# Fitting a minibinder to an FeS cluster biogenesis protein

How can a small protein cover exposed hydrophobic side chains while also satisfying the charges and backbone groups around them? This site on an FeS cluster biogenesis domain-containing protein from Paenibacillus poses that problem, mixing leucine, phenylalanine and valine with arginines and acids.

Target sequence: MNVHFTEEAAEFVRSRFFADSSAGALKLAYDTDGCGCAVNGVAALWVVDSPEEDDRLARSNVFTVFFDPRQELFFEDRLTVDRKPGQQTLVLKSSQQTYNPAMKTTDLRSKAGV

Starting binder, with two helices joined by an acidic loop: NNLSEAEMLLLMRMEERLMRKIRRFLARQAGEAVEEEDEEESEYSAAELIRIYEFYLMMKRMMYEAAARRAAQQ

Backbone model:
Amino acid sequence: MNVHFTEEAAEFVRSRFFADSSAGALKLAYDTDGCGCAVNGVAALWVVDSPEEDDRLARSNVFTVFFDPRQELFFEDRLTVDRKPGQQTLVLKSSQQTYNPAMKTTDLRSKAGV
Amino acid sequence: NNLSEAEMLLLMRMEERLMRKIRRFLARQAGEAVEEEDEEESEYSAAELIRIYEFYLMMKRMMYEAAARRAAQQ
Repeated sequence: MNVHFTEEAAEFVRSRFFADSSAGALKLAYDTDGCGCAVNGVAALWVVDSPEEDDRLARSNVFTVFFDPRQELFFEDRLTVDRKPGQQTLVLKSSQQTYNPAMKTTDLRSKAGV
Repeated sequence: NNLSEAEMLLLMRMEERLMRKIRRFLARQAGEAVEEEDEEESEYSAAELIRIYEFYLMMKRMMYEAAARRAAQQ
């Protein structure tokens, strides 16, 4: 899996979550909202302290990005994270489709920076 | 079956991705060369592939059960 961040997306993530040399990494997740319905799930980007035991490392141009191997089935191999100007959310897409046009970022670190 | 078009498409894509991982594993076990597009694809053990397959079956079952509940409510 390769997760490429555009310059705009990288600046947004870095300024918001890593500005003060804070530790952590990113995790690309497929959030099913607790109902277990895969078609109702949404892609999300989480800030985490460390990977879970079974997490795998994706290739990325700028960040450390983990994913759950089981959830890889929801995604293509090459993904782009972009940001539209003026928006507080990111876009997750591939050459073939948009996975989430308004992807939320959630800081799950034990002492989140805000 | 009562799956929506979106649900059918998601299952088809998940199954295709799962089969590609299984084929890559079998090719590696046979000593075959890995294709260029497979460079971005994760390499999994047999045990990991079994867990991924079990997850796929669970998701498929849950989607069919949800569809049956929708049909029963109409």

Every structure and outcome here is computed from models of the interface, not measured. Each variant is compared with the working design, the best so far, and its swaps are discarded unless stated otherwise. Residues belong to the binder unless marked as the target's.

## Glu7→Tyr + Ser42→Gln + Ile52→Val

Q: Glu7 in helix 1 touches target Val39, loop residue Ser42 hydrogen-bonds to target Glu72, and Ile52 in helix 2 meets target Pro69, Arg70 and Leu73. What does swapping them do?

A: The variant is computed to be strongly unfavorable. No reliable pose emerges, so contacts cannot show which swap is responsible.

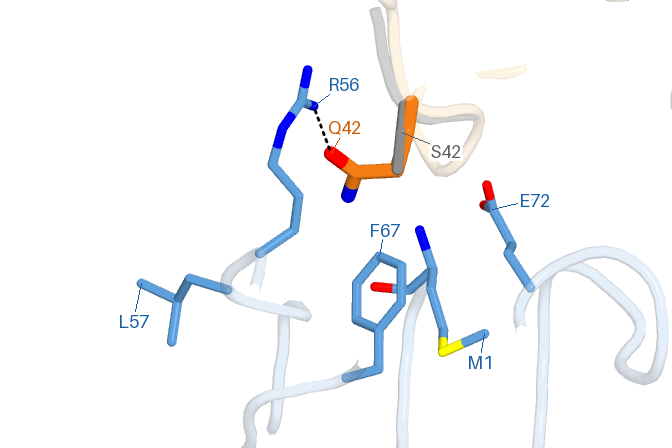
Ser42→Gln near target Arg56 and Glu72, with the old side chain gray, the new one orange and target residues blue. Throughout, dashed lines are the polar contacts of just the one model drawn; the text goes by what most predictions agree on, which may be fewer bonds.

## Leu10→Val + Tyr44→Leu

Q: Leu10 in helix 1 covers target Ala38 and Val39. The loop's Tyr44 lies against target Arg56 and Pro69 and hydrogen-bonds to target Glu72. How do smaller side chains fare?

A: They are computed to be highly unfavorable. Val10 reaches only target Val39, and Leu44 merely grazes target Arg56. Lost packing and the missing hydroxyl are likely causes.

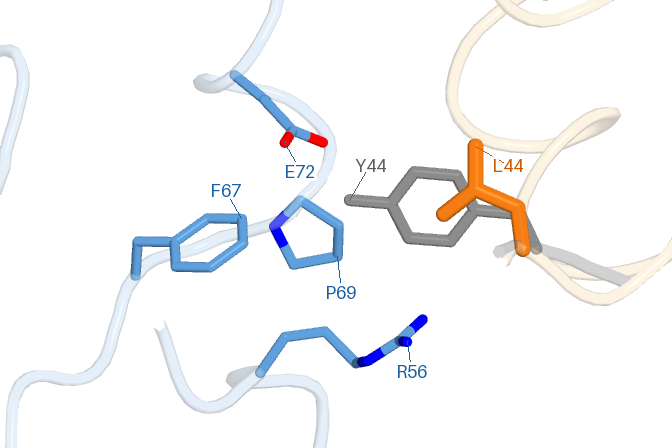
Tyr44→Leu beside target Arg56, Pro69 and Glu72.

## Glu7→Asp + Met14→Leu + Glu43→Ile

Q: In helix 1, Glu7 meets target Val39 and Met14 covers target Leu73 and Phe74. The loop backbone at Glu43 hydrogen-bonds to target Arg56. What follows from these swaps?

A: The effect is computed to be strongly unfavorable. Leu14 and Ile43 keep those contacts, and Met63 gains target Val39, but Asp7 hardly reaches it. Leu10 loses target Ala38 and Ile52 loses target Arg70, suggesting that the helices sit less snugly.

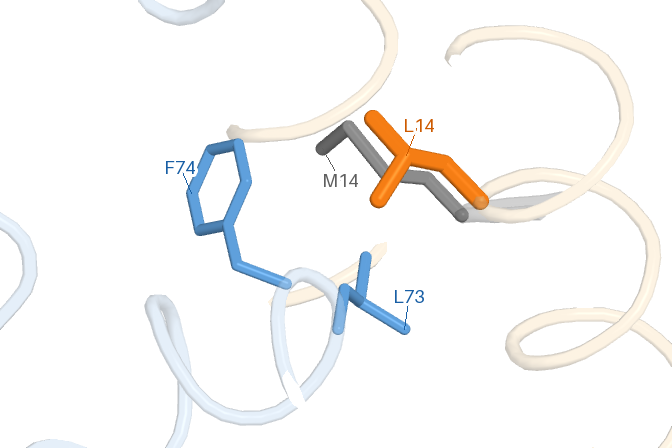
Met14→Leu beside target Leu73 and Phe74.

## Ala6→Val + Met14→Phe + Tyr56→Phe

Q: Met14 rests on target Leu73 and Phe74, while Ala6 (helix 1) brushes target Val39 and Tyr56 (helix 2) brushes target Leu73. What do more hydrophobic replacements bring?

A: Together they are computed to be very unfavorable, with no dependable pose. A rigid ring might fit poorly at position 14, though its effect is not isolated.

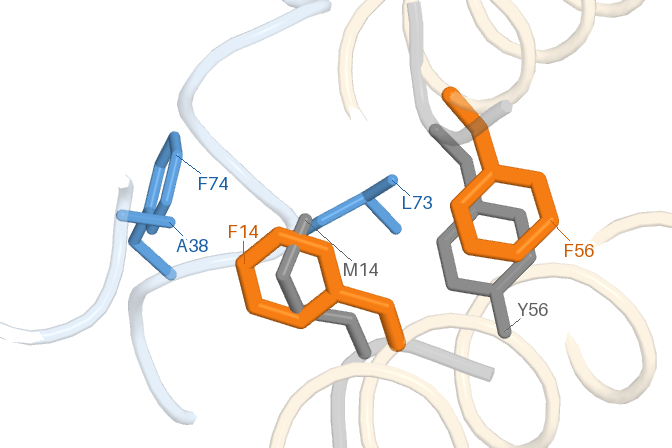
Met14→Phe and Tyr56→Phe with target Ala38, Leu73 and Phe74.

## Ser42→Gln + Tyr53→Ala

Q: Ser42 hydrogen-bonds to target Glu72, and Tyr53 in helix 2 has no lasting target contact. How does this pair fare?

A: It is computed to be favorable and enters the working design. Gln42 hydrogen-bonds to target Arg56 and the backbone of target Leu57, and lies against target Phe67. Glu40 gains packing on target Met1, while Ala53 stays clear. Glutamine's longer reach probably helps, which would put the earlier failure down to the swaps at 7 or 52.

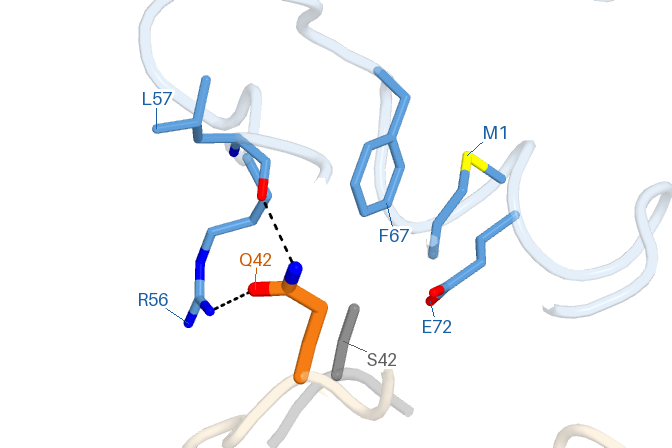
Ser42→Gln with target Arg56, Leu57, Phe67 and Glu72.

## Arg17→Phe + Phe55→Trp

Q: Arg17 in helix 1 packs against target Leu73 and Phe75 and hydrogen-bonds to their backbone. Phe55 in helix 2 meets target Arg70 and Phe74. What do new rings do here?

A: This pairing is computed to be strongly unfavorable, and the binder cannot be placed reliably. Phenylalanine's side chain donates no hydrogen bonds, which may matter, as may tryptophan's bulk.

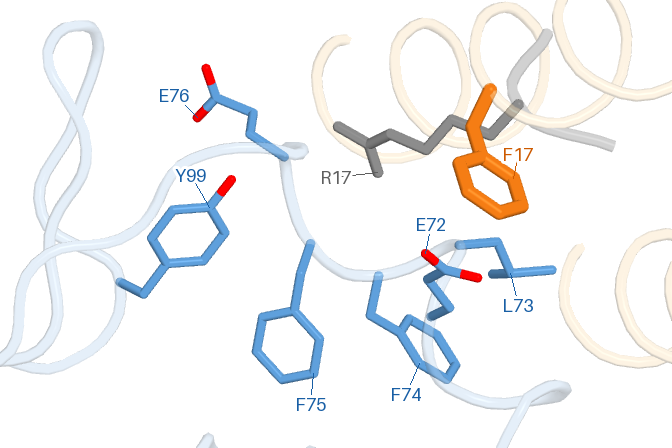
Arg17→Phe near target Leu73, Phe74 and Phe75.

## Asp38→Asn + Glu40→Gly + Glu43→Asp

Q: In the loop, Asp38 lacks a steady partner and Glu43's backbone bonds to target Arg56. Glu40 pairs backbones with target Met1, touches target Met1, Asn2 and Arg78, and salt-bridges that arginine. What does a less acidic loop do?

A: The change is computed to be favorable, and all three swaps are kept. Gly40 retains only the backbone pairing, Asn38 gains a backbone hydrogen bond to target Arg59, and Asp43 just grazes target Arg56. Glu39 loses its salt bridge to target Arg59. Greater flexibility or reduced charge may outweigh the lost contacts.

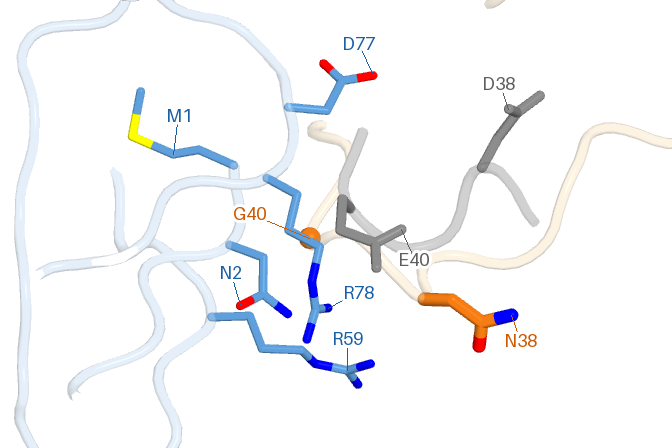
Glu40→Gly and Asp38→Asn with target Met1, Arg59 and Arg78.

## Ser4→Thr + Gln42→Ser + Met62→Lys

Q: Ser4, near the N-terminus, has no steady partner. Gln42 engages target Arg56, Leu57 and Phe67, and Met62 in helix 2 touches target Gly36. What is the result?

A: It is computed to be unfavorable. Ser42 bonds instead to target Glu72 and the backbone of target Met1, Lys62 disengages, and Lys21 loses packing on target Glu72 and Leu73. New contacts from Asp43 and Tyr44 apparently fail to compensate.

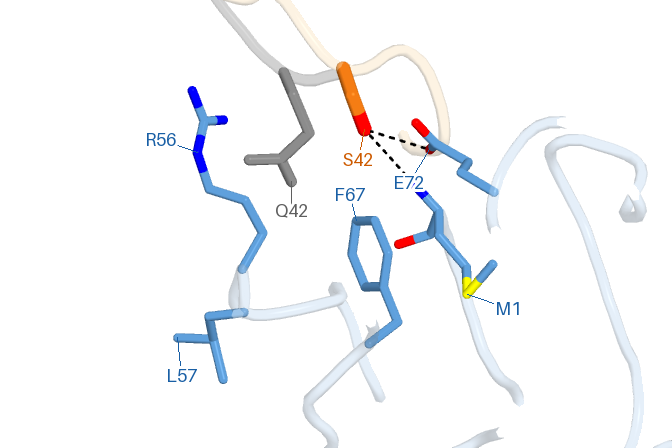
Gln42→Ser with target Met1, Arg56 and Glu72.

## Ala33→Glu + Gly40→Glu + Gln42→Glu

Q: Ala33 makes no lasting contact, Gly40 pairs with target Met1, and Gln42 bonds to target Arg56 and Leu57. How does a more acidic loop fare?

A: Adding these acids is computed to be highly unfavorable. Glu40 and Glu42 form salt bridges with target Arg78 and Arg56 respectively, while Glu33 stays free. However, Glu42 loses the bond to target Leu57 and sits near target Glu72, so repulsion plausibly contributes.

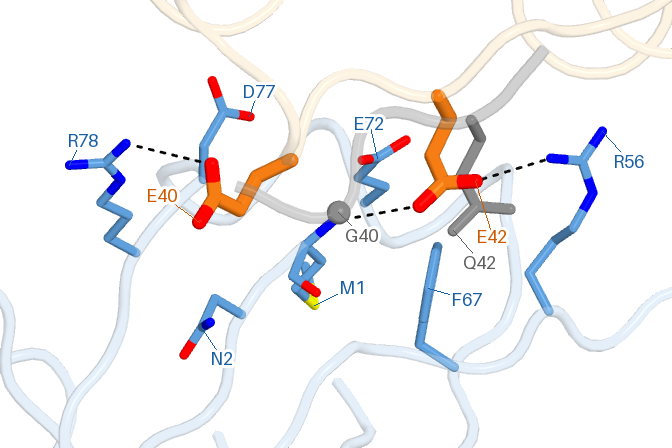
Gln42→Glu and Gly40→Glu with target Arg56, Glu72 and Arg78.

## Ala6→Val + Arg17→Trp + Met62→Leu

Q: Ala6 skims target Val39, Arg17 hydrogen-bonds along the backbone of target Leu73 to Phe75, and Met62 touches target Gly36. How do these hydrophobic swaps compare?

A: They are computed to be very unfavorable and yield no trustworthy pose. Tryptophan probably cannot reproduce arginine's hydrogen bonding.

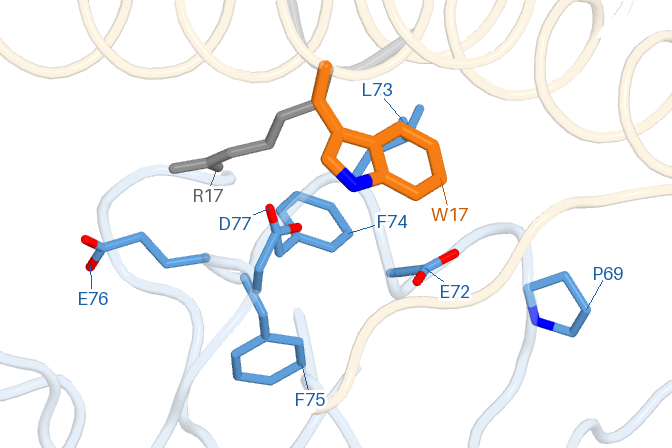
Arg17→Trp, overlaid on the working design's pose, near target Leu73, Phe74 and Phe75.

## Arg13→Lys + Arg20→Lys + Glu37→Ala

Q: In helix 1, Arg13 grazes target Gln97 and Arg20 salt-bridges target Asp77. The loop's Glu37 brushes target Arg59. What do the swaps do?

A: The variant is computed to be about neutral and is not kept. Lys13 and Ala37 lose their faint contacts, while Lys20 preserves the salt bridge, suggesting that either positive side chain serves there.

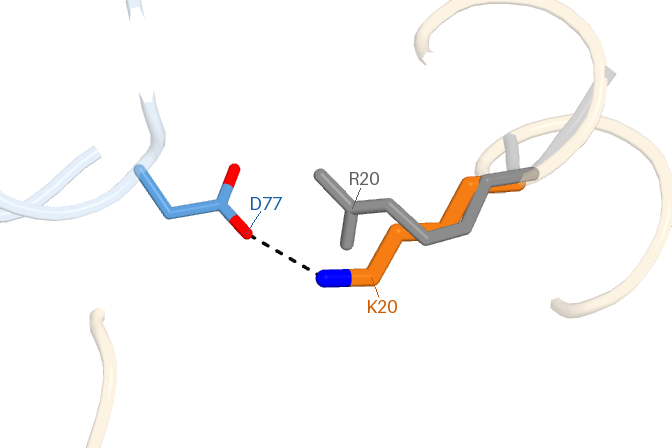
Arg20→Lys beside target Asp77.

## Val34→Pro + Glu41→Ala + Met59→Glu

Q: In the loop, Val34 has no steady partner and Glu41 lies near target Asp77. Met59 in helix 2 touches target Ala38 and Phe74. What is the net effect?

A: It is computed to be favorable, so all three swaps join the working design. Pro34 stays free and Ala41 skims target Met1. Glu59 keeps only target Phe74, while Met62 and Met63 lose target Gly36 and Ala38 respectively. Relief of repulsion at 41, perhaps with loop stiffening by proline, may outweigh the lost packing.

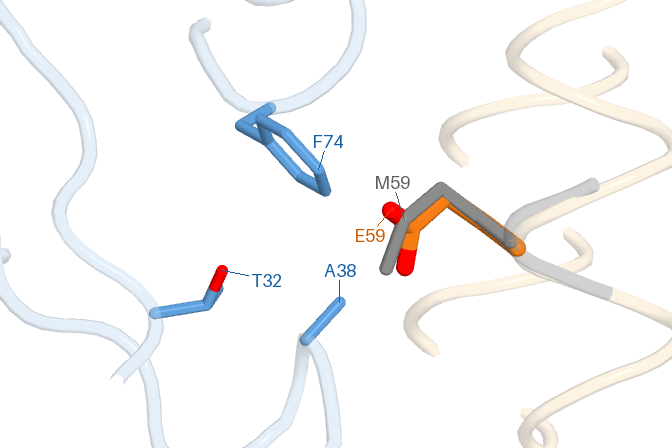
Met59→Glu with target Thr32, Ala38 and Phe74.

## Arg13→Leu + Gln73→Ala

Q: Arg13 now hydrogen-bonds to target Gln97, while Gln73, late in helix 2, makes no lasting contact. What does replacing both do?

A: Doing so is computed to be strongly unfavorable, leaving the pose uncertain. Since lysine was tolerated at 13, charge or polarity may matter more than that particular bond.

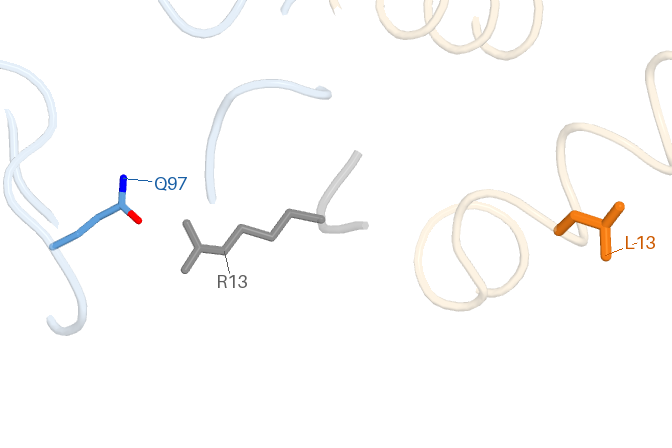
Arg13→Leu, overlaid on the working design's pose, near target Gln97.

## Leu10→Ile + Phe55→Tyr

Q: Leu10 covers target Ala38 and Val39, and Phe55 meets target Arg70 and Phe74. How do close chemical relatives fare?

A: The pair is computed to be unfavorable. Tyr55 keeps its packing and Glu59 gains a bond to the backbone of target Ala38, but Ile10 loses that alanine, as valine did. Branching next to the backbone may suit position 10 poorly.

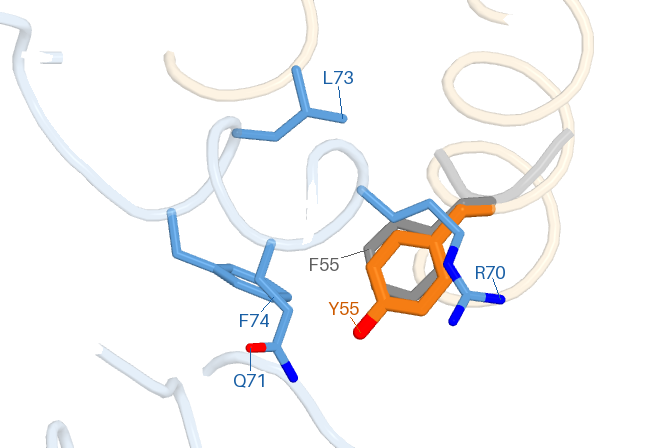
Phe55→Tyr beside target Arg70 and Phe74.

## Met14→Ala + Leu18→Met + Arg51→Asp

Q: Met14 covers target Leu73 and Phe74, and nearby Leu18 grazes that leucine. Arg51 in helix 2 brushes target Asp54 and Arg70. What happens?

A: This set is computed to be highly unfavorable, with no reliable placement. Alanine may leave a gap, and Asp51 may repel target Asp54.

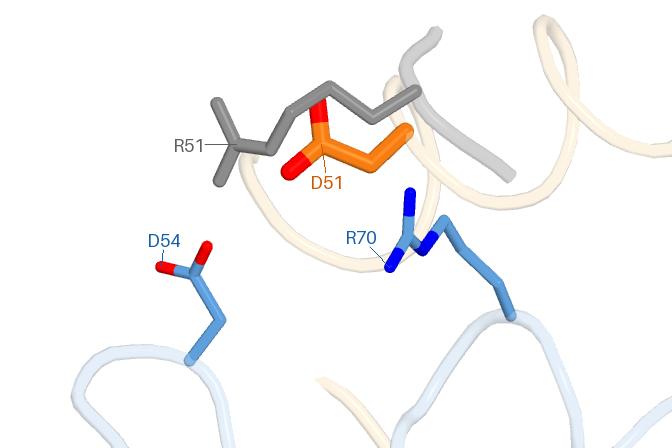
Arg51→Asp, overlaid on the working design's pose, near target Asp54 and Arg70.

## Gln42→Ala + Asp43→Val + Ala53→Tyr

Q: Gln42 engages target Arg56, Leu57 and Phe67, Asp43 skims that arginine, and Ala53 has no steady partner. How does this variant compare?

A: It is computed to be unfavorable. Ala42 and Val43 only brush target Arg56, and Tyr53 stays clear. Losing glutamine's contacts likely outweighs a new salt bridge from Arg51 to target Asp54.

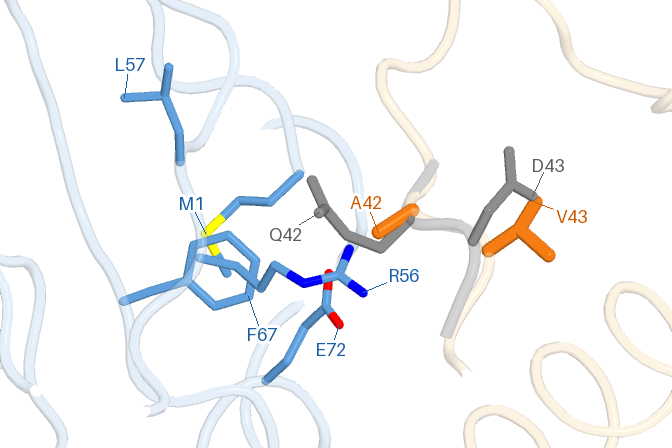
Gln42→Ala and Asp43→Val with target Arg56, Leu57 and Phe67.

## Glu7→Asp + Glu39→Lys

Q: Glu7 touches target Val39, while the loop's Glu39 packs against target Arg59 and makes a backbone hydrogen bond to it. What do shortening and charge reversal bring?

A: The combination is computed to be strongly unfavorable, without a dependable pose. Asp7 may be too short, and Lys39 may repel target Arg59.

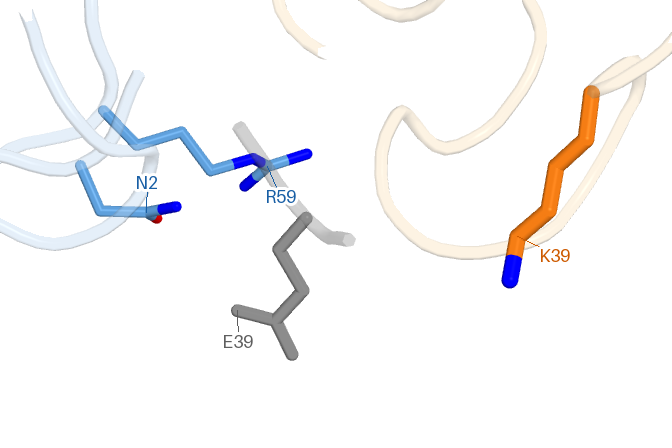
Glu39→Lys, overlaid on the working design's pose, near target Asn2 and Arg59.

## The final design

The best design carries Val34→Pro + Asp38→Asn + Glu40→Gly + Glu41→Ala + Ser42→Gln + Glu43→Asp + Tyr53→Ala + Met59→Glu. It is computed to be far more favorable than the start, with a confidently predicted interface.

Final sequence: NNLSEAEMLLLMRMEERLMRKIRRFLARQAGEAPEEENEGAQDYSAAELIRIAEFYLMEKRMMYEAAARRAAQQ

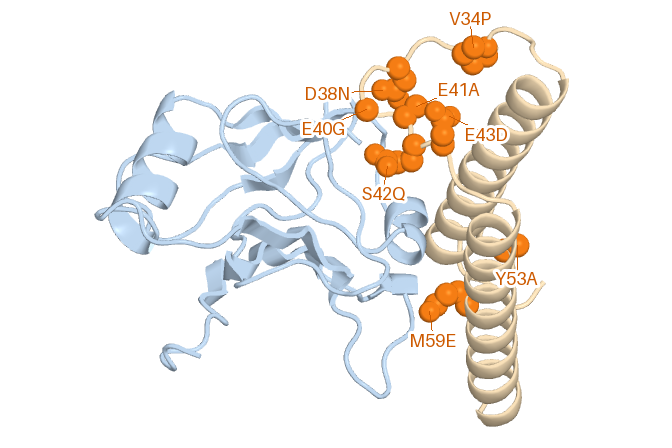
The final complex, target pale blue and binder pale orange, with side chains changed from the start as orange spheres.

## What this target wants

Because swaps always came in groups, these preferences are inferences. On helix 1, the predictions favor the reach of Glu7 and Leu10 at the target's Ala38–Val39 patch, flexible Met14 over target Leu73 and Phe74, and Arg17 donating hydrogen bonds to the adjoining backbone. Positive side chains suit positions 13 and 20, facing target Gln97 and Asp77. On helix 2, Ile52 and Phe55 complete the hydrophobic cover.

In the loop, the predictions favor a long neutral amide at 42, tyrosine at 44 against target Arg56, Pro69 and Glu72, and fewer acids at 38, 40 and 41. They argue against aromatic rings at 17, β-branching at 10, replacing Glu7 or Met14, and placing acids beside target Glu72 or Asp77.